The binder, an antibody Fv, covers a mostly helical surface on a metal-sensitive transcriptional regulator from Leptospira. Lysines and arginines are plentiful there, alongside histidines, alanines and a few larger nonpolar residues.

Target sequence: MDKKLESSKKIQDRLSRLEGHLKSVKRMVEEGKPCNDVIHQIAAVQAALSKVAKLMIEDHFSHSILAQTKSPELKTDLKEFMASIDNYFRTIH

Starting design: VH: QVQLQQSGAELVKPGASVKLSCKASGYTSDSSDTYWVKQRPGQGLEWIGEIDTDDGDTNFNEKFKSKATLTVDKSSSTAYMQLSSLTSEDSAVYYCTRGFYFSYWGQGTLVTVSA VL: DIQMTQSPASLSVSVGETVTITCRASENLDAELAWYQQKQGKSPQLLVYAIGLLEDGVPSRFSGSGSGTQYSLKINSLQSEDFGSYYCQHDDNDIYTFGGGTKLEIK

Predicted complex (target, then binder):
Amino acid sequence: MDKKLESSKKIQDRLSRLEGHLKSVKRMVEEGKPCNDVIHQIAAVQAALSKVAKLMIEDHFSHSILAQTKSPELKTDLKEFMASIDNYFRTIH
Amino acid sequence: QVQLQQSGAELVKPGASVKLSCKASGYTSDSSDTYWVKQRPGQGLEWIGEIDTDDGDTNFNEKFKSKATLTVDKSSSTAYMQLSSLTSEDSAVYYCTRGFYFSYWGQGTLVTVSA
Amino acid sequence: DIQMTQSPASLSVSVGETVTITCRASENLDAELAWYQQKQGKSPQLLVYAIGLLEDGVPSRFSGSGSGTQYSLKINSLQSEDFGSYYCQHDDNDIYTFGGGTKLEIK
């Protein structure tokens, strides 16, 4: 969060994309699209929001936590921990 | 809204390098990334990499990381891709594209590598 | 390392028929799946994004669907301007993978 903005643009881009996506879902409702179609798109927006949150967590980890860790052994453990979390989230969707 | 104009066809010898350009014009509130895509004759599409035209950050398909170099001239809204150590496998049409969903495509640049 | 397998590789059909093109992934995908059309000698064009959302200006005879590892592009009442090649694409956290393509030929 501090001085690091390296992934802030990526996060903003993903959020801008979600704004457009959600606007399209609203239009589906206005046009009377089938309920199942609308619900599938709502689920897609939810999944994309979760990915943005995951990206923010990974960015914070890399730039605020890992970069400030001096012990090489602790750095390795932290990277492995974060990799395990990433694998878990990819598994549950 | 955005138009992408790519540089003209290139006929080059093996081992040489070539630098392709992609100039953006028009207005968009979309992504600032420019993406590059390869298409060999009669074949499908392959993503090469991308560059953020605002800050120059790059992201590559690992297959192309040693083949392609991406740069940008922000003042002219022009992205560049340099292909090095050319072989016949590099003969292809190269597209640039922009937008969160690859919404805008250039016309393509044909690169022919001929011995 | 997600592989996208597209089928069929080519298809010959008549105007007015309904066509379905399939894209199979090596693992479950999220909603970041798109479809592109490429007419002979032209650049690709976006048709569908987020599995089932049509890009502005795309006729409603196109529809996308799917979940898990299997996704489809359907073209109802095929028109003569629809022939060309079709590609699926997945965006896996800014790593982009295209399917091998389907060439749609009109009889």

All structures and outcomes here are computed rather than measured, with each edit's effect inferred from a modelled interface. Binder residues carry H: (heavy chain) or L: (light chain), unprefixed residues belong to the target, and numbering runs sequentially along each chain. Each step edits the current lead, initially the starting design, which has no reliable pose.

## Step 1: L:E27Q

Is the binder predicted to bind the target better with L:E27Q? No, about the same. The edit removes a negative charge from CDR-L1, and the glutamine only grazes R90. The starting design stays.

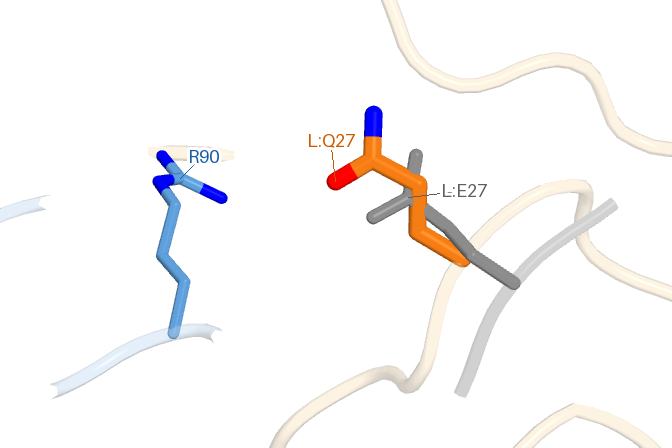
L:E27Q near target R90, with the old side chain gray, the new one orange and target residues blue. These views use one predicted model apiece and draw its polar contacts as dashes; a bond that most other predictions lack is treated as absent in the text.

## Step 2: H:Y101F/L:D30Q

Is the H:Y101F/L:D30Q variant predicted to be worse at binding than the current lead? Yes, worse, so it is dropped. CDR-H3 loses a hydroxyl and CDR-L1 a charge, but neither design docks reliably, so contacts cannot explain the result.

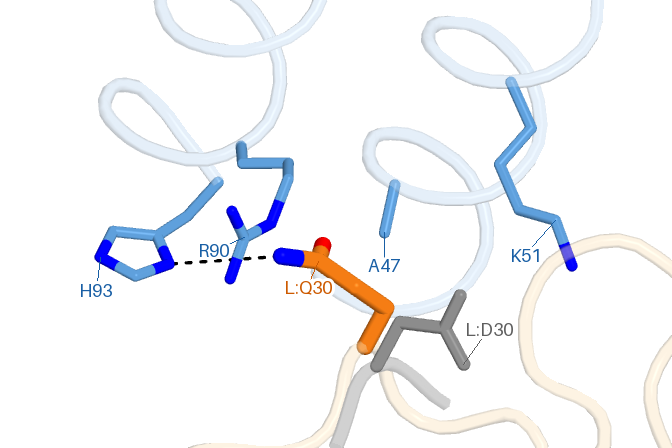
L:D30Q with target A47, K51, R90 and H93.

## Step 3: L:N93F

Is this a worse binder after L:N93F, as modelled? No, it is predicted to bind better and becomes the current lead. A defined pose emerges, with the new CDR-L3 phenylalanine against R14, K51, V52 and L55. The ring probably supplies an anchor that the small, polar asparagine could not, since it suits both nonpolar residues and the carbon stems of basic ones.

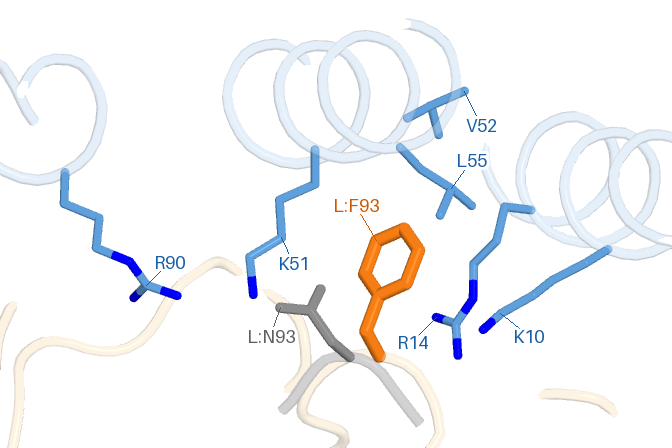
L:N93F with target K10, R14, K51, V52, L55 and R90.

## Step 4: H:D33Y/H:D52N

Does H:D33Y/H:D52N improve the modelled fit to the target? Yes, predicted binding improves, and both edits are kept. In CDR-H1, H:D33 sits close to the like-charged D13, whereas the tyrosine rests against K10 and D13. In CDR-H2, H:N52 gives up a salt bridge and only brushes K9.

Elsewhere, H:S31 gains a hydrogen bond to D13, H:E50 a salt bridge to K10, and L:F93 a backbone hydrogen bond to R14. Relief of charge repulsion is a plausible cause, though neither edit is tested alone.

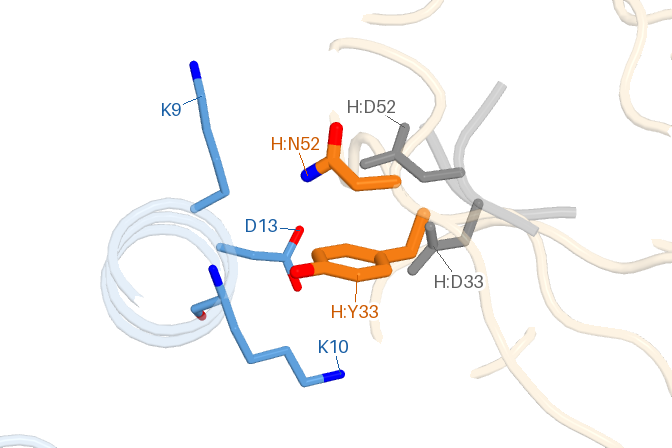
H:D33Y/H:D52N with target K9, K10 and D13.

## Step 5: H:F100Q

Is binding predicted to be better with H:F100Q? No, about the same, so phenylalanine stays. The CDR-H3 ring lies against D13, S16 and R17. Glutamine keeps the S16 and R17 packing and the backbone hydrogen bond to R17, and adds a bond to the backbone of D13. An aromatic ring seems optional here.

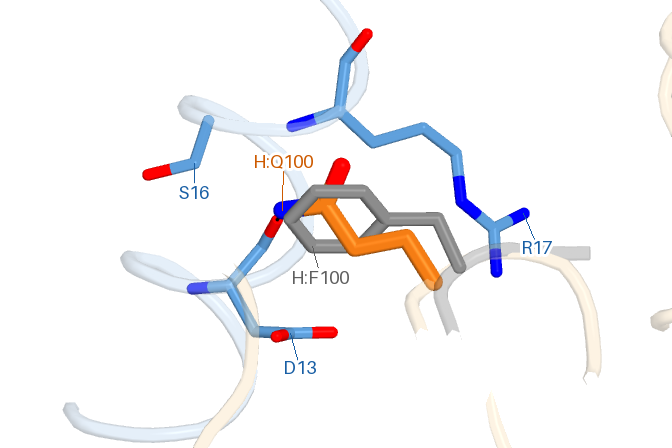
H:F100Q with target D13, S16 and R17.

## Step 6: L:Y96F

Is the L:Y96F variant expected to bind worse than the current lead? Yes, far worse, and it is discarded. The CDR-L3 tyrosine hydrogen-bonds to K10 and R14, while phenylalanine makes no lasting contact. The pose shifts, breaking the bonds from H:S31 to D13 and from L:F93 to R14. Only a hydroxyl is removed, which suggests that it helps hold this pose together.

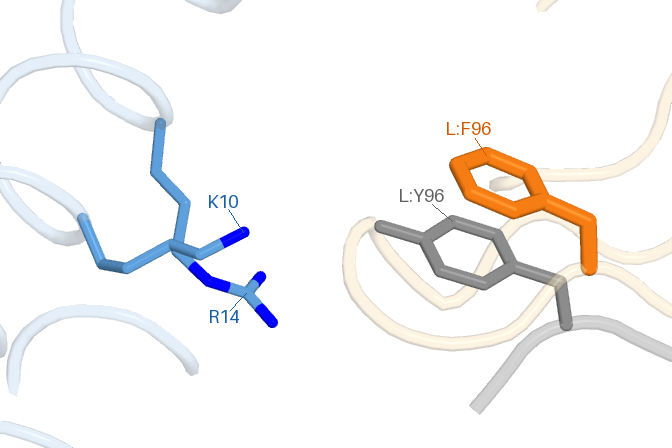
L:Y96F with target K10 and R14.

## Step 7: L:F93L

Does L:F93L leave a worse binder than the current lead? Yes, it is predicted to bind worse, so L:F93 remains. The ring touches K10, R14, K51, V52 and L55, but leucine reaches only R14 and R17 and loses the backbone bond to R14. The bonds from H:S31 to D13 and L:Y96 to K10 also go, despite new salt bridges from H:D55 to K9 and L:D56 to R27. Being nonpolar is apparently not enough, and the broad, flat ring may matter.

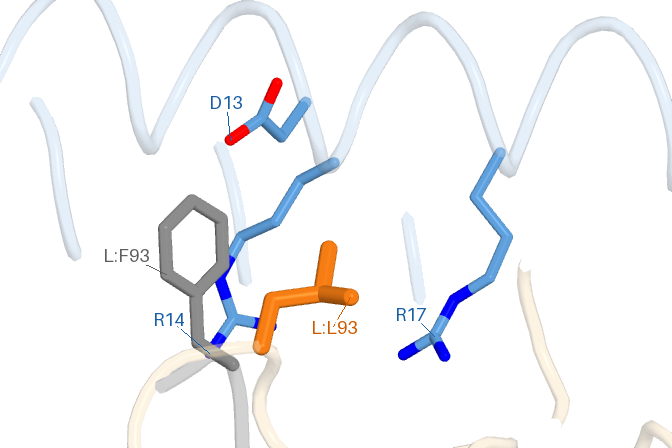
L:F93L with target D13, R14 and R17, the old binder laid onto the new pose.

## Step 8: H:S32N/H:F100W

Does H:S32N/H:F100W improve complementarity at the interface? No, predicted binding worsens, and the pair is dropped. In CDR-H1, asparagine loses the serine's backbone hydrogen bond to D13. Tryptophan still meets D13 and R17, but loses S16 and the backbone bond to R17. Some bonds form elsewhere, yet H:Y33 and H:E50 both let go of K10. The larger side chains may fit poorly, though either could be responsible.

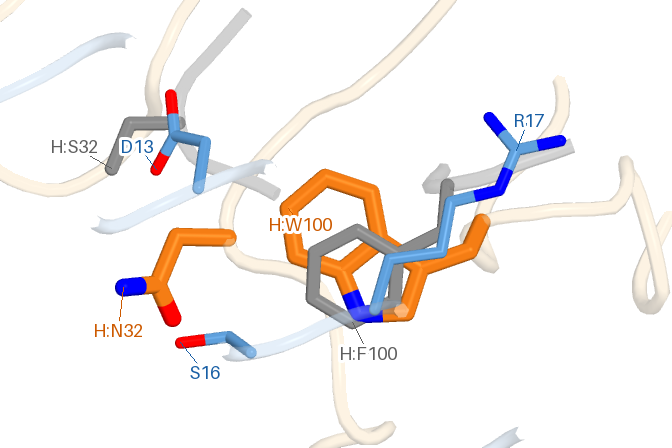
H:S32N/H:F100W with target D13, S16 and R17.

## Step 9: H:S31R/H:Y101R

Should the binder bind better with H:S31R/H:Y101R? No, the prediction is far worse, and the current lead stands. Beforehand, H:S31 hydrogen-bonds to D13 and H:Y101 leans on R17. Afterwards, no reliable pose remains. Adding positive charge against an already basic surface probably causes repulsion, although the two edits cannot be separated.

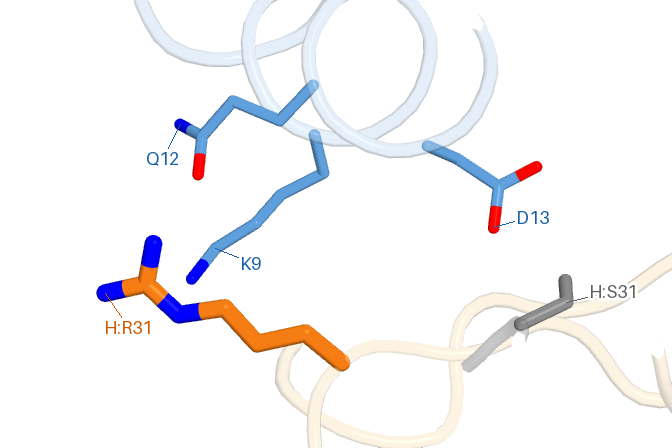
H:S31R with target K9, Q12 and D13, the variant laid onto the earlier design's pose.

## Step 10: L:E32D/L:D56W

Is the L:E32D/L:D56W variant worse in predicted binding? Yes, far worse, so neither edit is kept. L:E32 in CDR-L1 forms a salt bridge with R17, and L:D56 in CDR-L2 lightly touches R27. The variant has no dependable pose. The shorter acid may fall short of its partner, or tryptophan may be a bulky substitute for a useful charge.

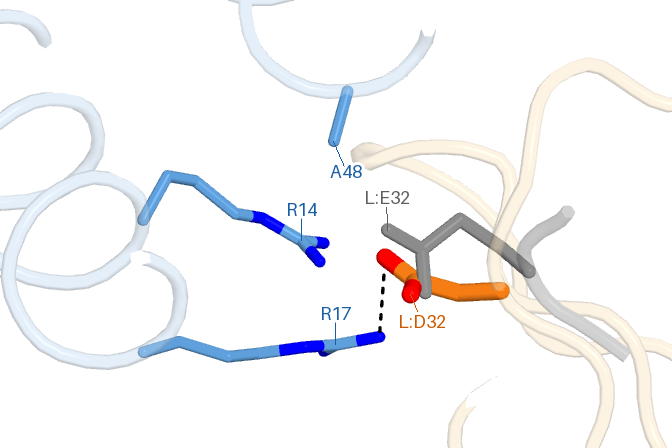
L:E32D with target R14, R17 and A48.

## Step 11: L:A31F/L:I51A

Is this a worse binder after L:A31F/L:I51A? No, it is predicted to bind better and becomes the current lead. In CDR-L1, alanine touches only A44, while phenylalanine covers A43 and A44. Position L:51 in CDR-L2 makes no stable contact either way. A ring lying over small alanines is an appealing explanation, but L:I51A may contribute indirectly.

Other contacts rearrange too. H:S32 replaces H:S31 as a side-chain partner for D13, L:D92 gains a backbone bond to R14, and H:F100 loses its backbone bond to R17.

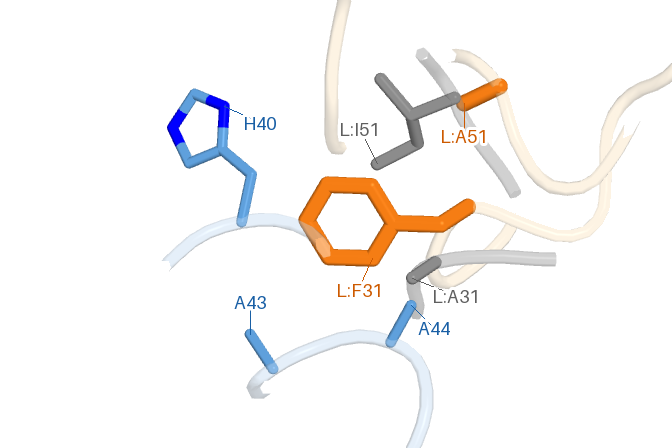
L:A31F/L:I51A with target H40, A43 and A44.

## Step 12: H:S32A/H:D54T

Does H:S32A/H:D54T improve the modelled fit? No, predicted binding is essentially unchanged, and the current lead stays. Alanine loses the serine's hydrogen bonds to D13, and threonine in CDR-H2 loses a salt bridge to K9. Neighbours appear to compensate, as H:Y33 bonds to D13 and H:D55 pairs with K9.

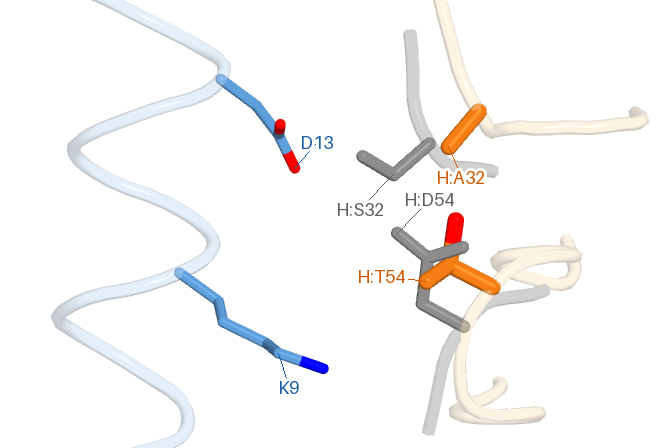
H:S32A/H:D54T with target K9 and D13.

## Step 13: L:F93Y/L:Y96R

Is the binder predicted to bind better with L:F93Y/L:Y96R? No, worse, and both edits are dropped. L:F93 now lies against K10, D13, R14 and R17, with a backbone bond to K10. Tyrosine keeps only R14 and R17, adding a hydrogen bond to R17. L:Y96 by now only skims K10, and arginine finds no steady partner. H:S32 also loses its bonds to D13. The added hydroxyl may displace the ring, or the new positive charge may be unwelcome near K10.

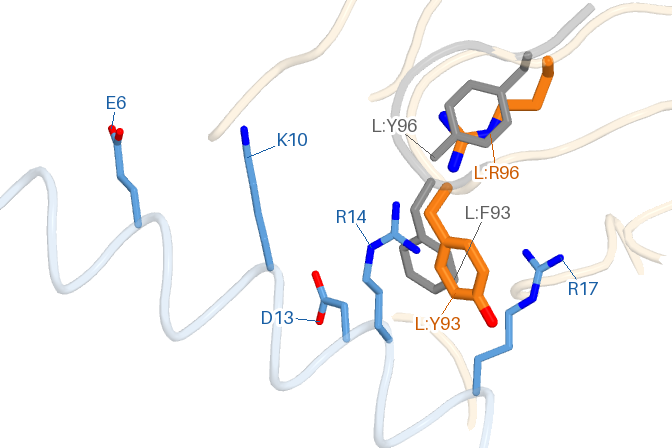
L:F93Y/L:Y96R with target E6, K10, D13, R14 and R17.

## Step 14: L:L53M

Is the L:L53M variant expected to be worse at binding? No, it is predicted to be better and becomes the current lead. The CDR-L2 leucine contacts S24, M28 and Q41, and methionine keeps these while reaching V25. Its longer, flexible side chain probably fills this partly nonpolar patch more fully. Framework residue L:Y49 also settles against H21, and H:Y33 takes over from H:S32 at D13.

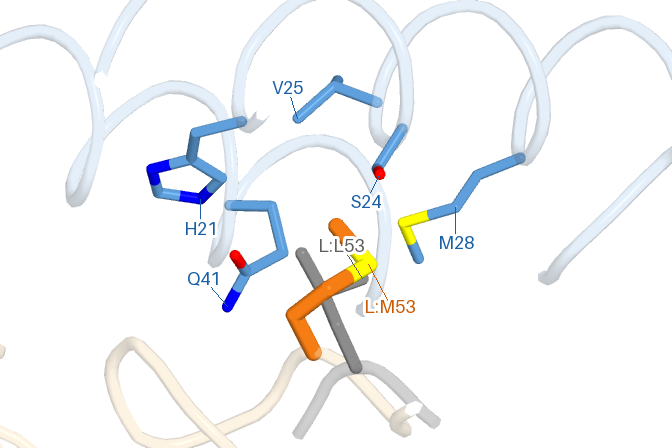
L:L53M with target H21, S24, V25, M28 and Q41.

## Step 15: H:D55N/H:D57G

Does H:D55N/H:D57G make this a worse binder? No, it is predicted to bind about the same, and the current lead is retained. Neither CDR-H2 aspartate has a persistent contact. Asparagine adds a hydrogen bond to E6 and glycine adds none, so these two charges seem dispensable.

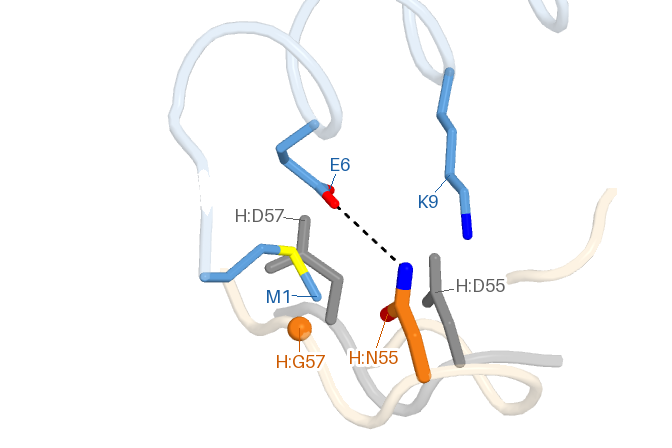
H:D55N/H:D57G with target M1, E6 and K9.

## Step 16: H:D55H

Does H:D55H improve complementarity? No, predicted binding is about level, so the edit is not kept. Unlike the aspartate, histidine rests on K9 and hydrogen-bonds to D13. These extra contacts bring no evident benefit, for reasons the structure does not reveal.

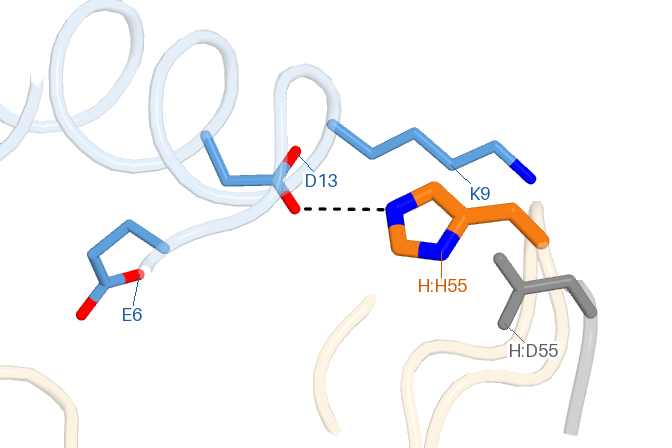
H:D55H with target E6, K9 and D13.

## What this target wants

The best design comes from step 14 and carries H:D33Y/H:D52N/L:A31F/L:I51A/L:L53M/L:N93F. It has a confidently modelled interface and is predicted to bind far better than the start.

Final design: VH: QVQLQQSGAELVKPGASVKLSCKASGYTSDSSYTYWVKQRPGQGLEWIGEINTDDGDTNFNEKFKSKATLTVDKSSSTAYMQLSSLTSEDSAVYYCTRGFYFSYWGQGTLVTVSA VL: DIQMTQSPASLSVSVGETVTITCRASENLDFELAWYQQKQGKSPQLLVYAAGMLEDGVPSRFSGSGSGTQYSLKINSLQSEDFGSYYCQHDDFDIYTFGGGTKLEIK

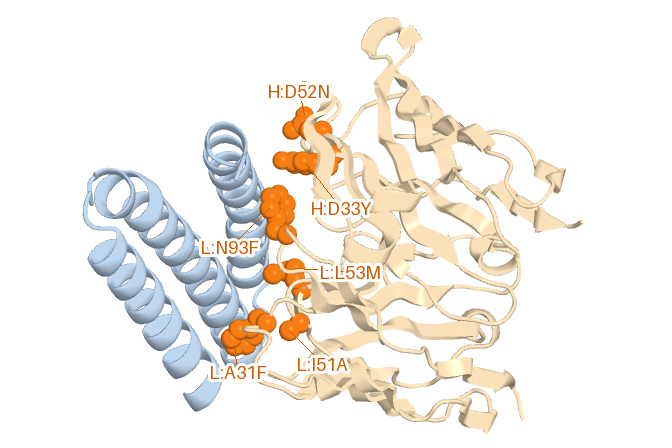
The final complex, with the target pale blue, the binder pale orange and side chains that differ from the start as orange spheres.

The predictions favor packing across both helical stretches. Phenylalanine at L:93 lies against K10, D13, R14 and R17, and methionine at L:53 covers S24, V25, M28 and Q41. Both preferences rest on single edits. Paired edits also support tyrosine at H:33, bonded to D13, and phenylalanine at L:31, over H40, A43, A44 and A47. H:F100 and H:Y101 add packing on R17, though glutamine serves comparably at H:100.

Around this packing, the model places acids opposite basic residues: H:E50 with K10, L:D91 with R17, L:E32 with K51, L:D56 with R27 and L:E27 with R90. Most are not tested individually, and the acids at H:54, H:55 and H:57 appear replaceable.

The predictions argue against removing the L:Y96 hydroxyl or swapping L:F93 for leucine. With less certainty, because the edits come in pairs, they also disfavor an acid beside D13, added arginines facing this basic surface, larger residues at H:32 and H:100 together, and shortening L:E32 while putting tryptophan at L:56.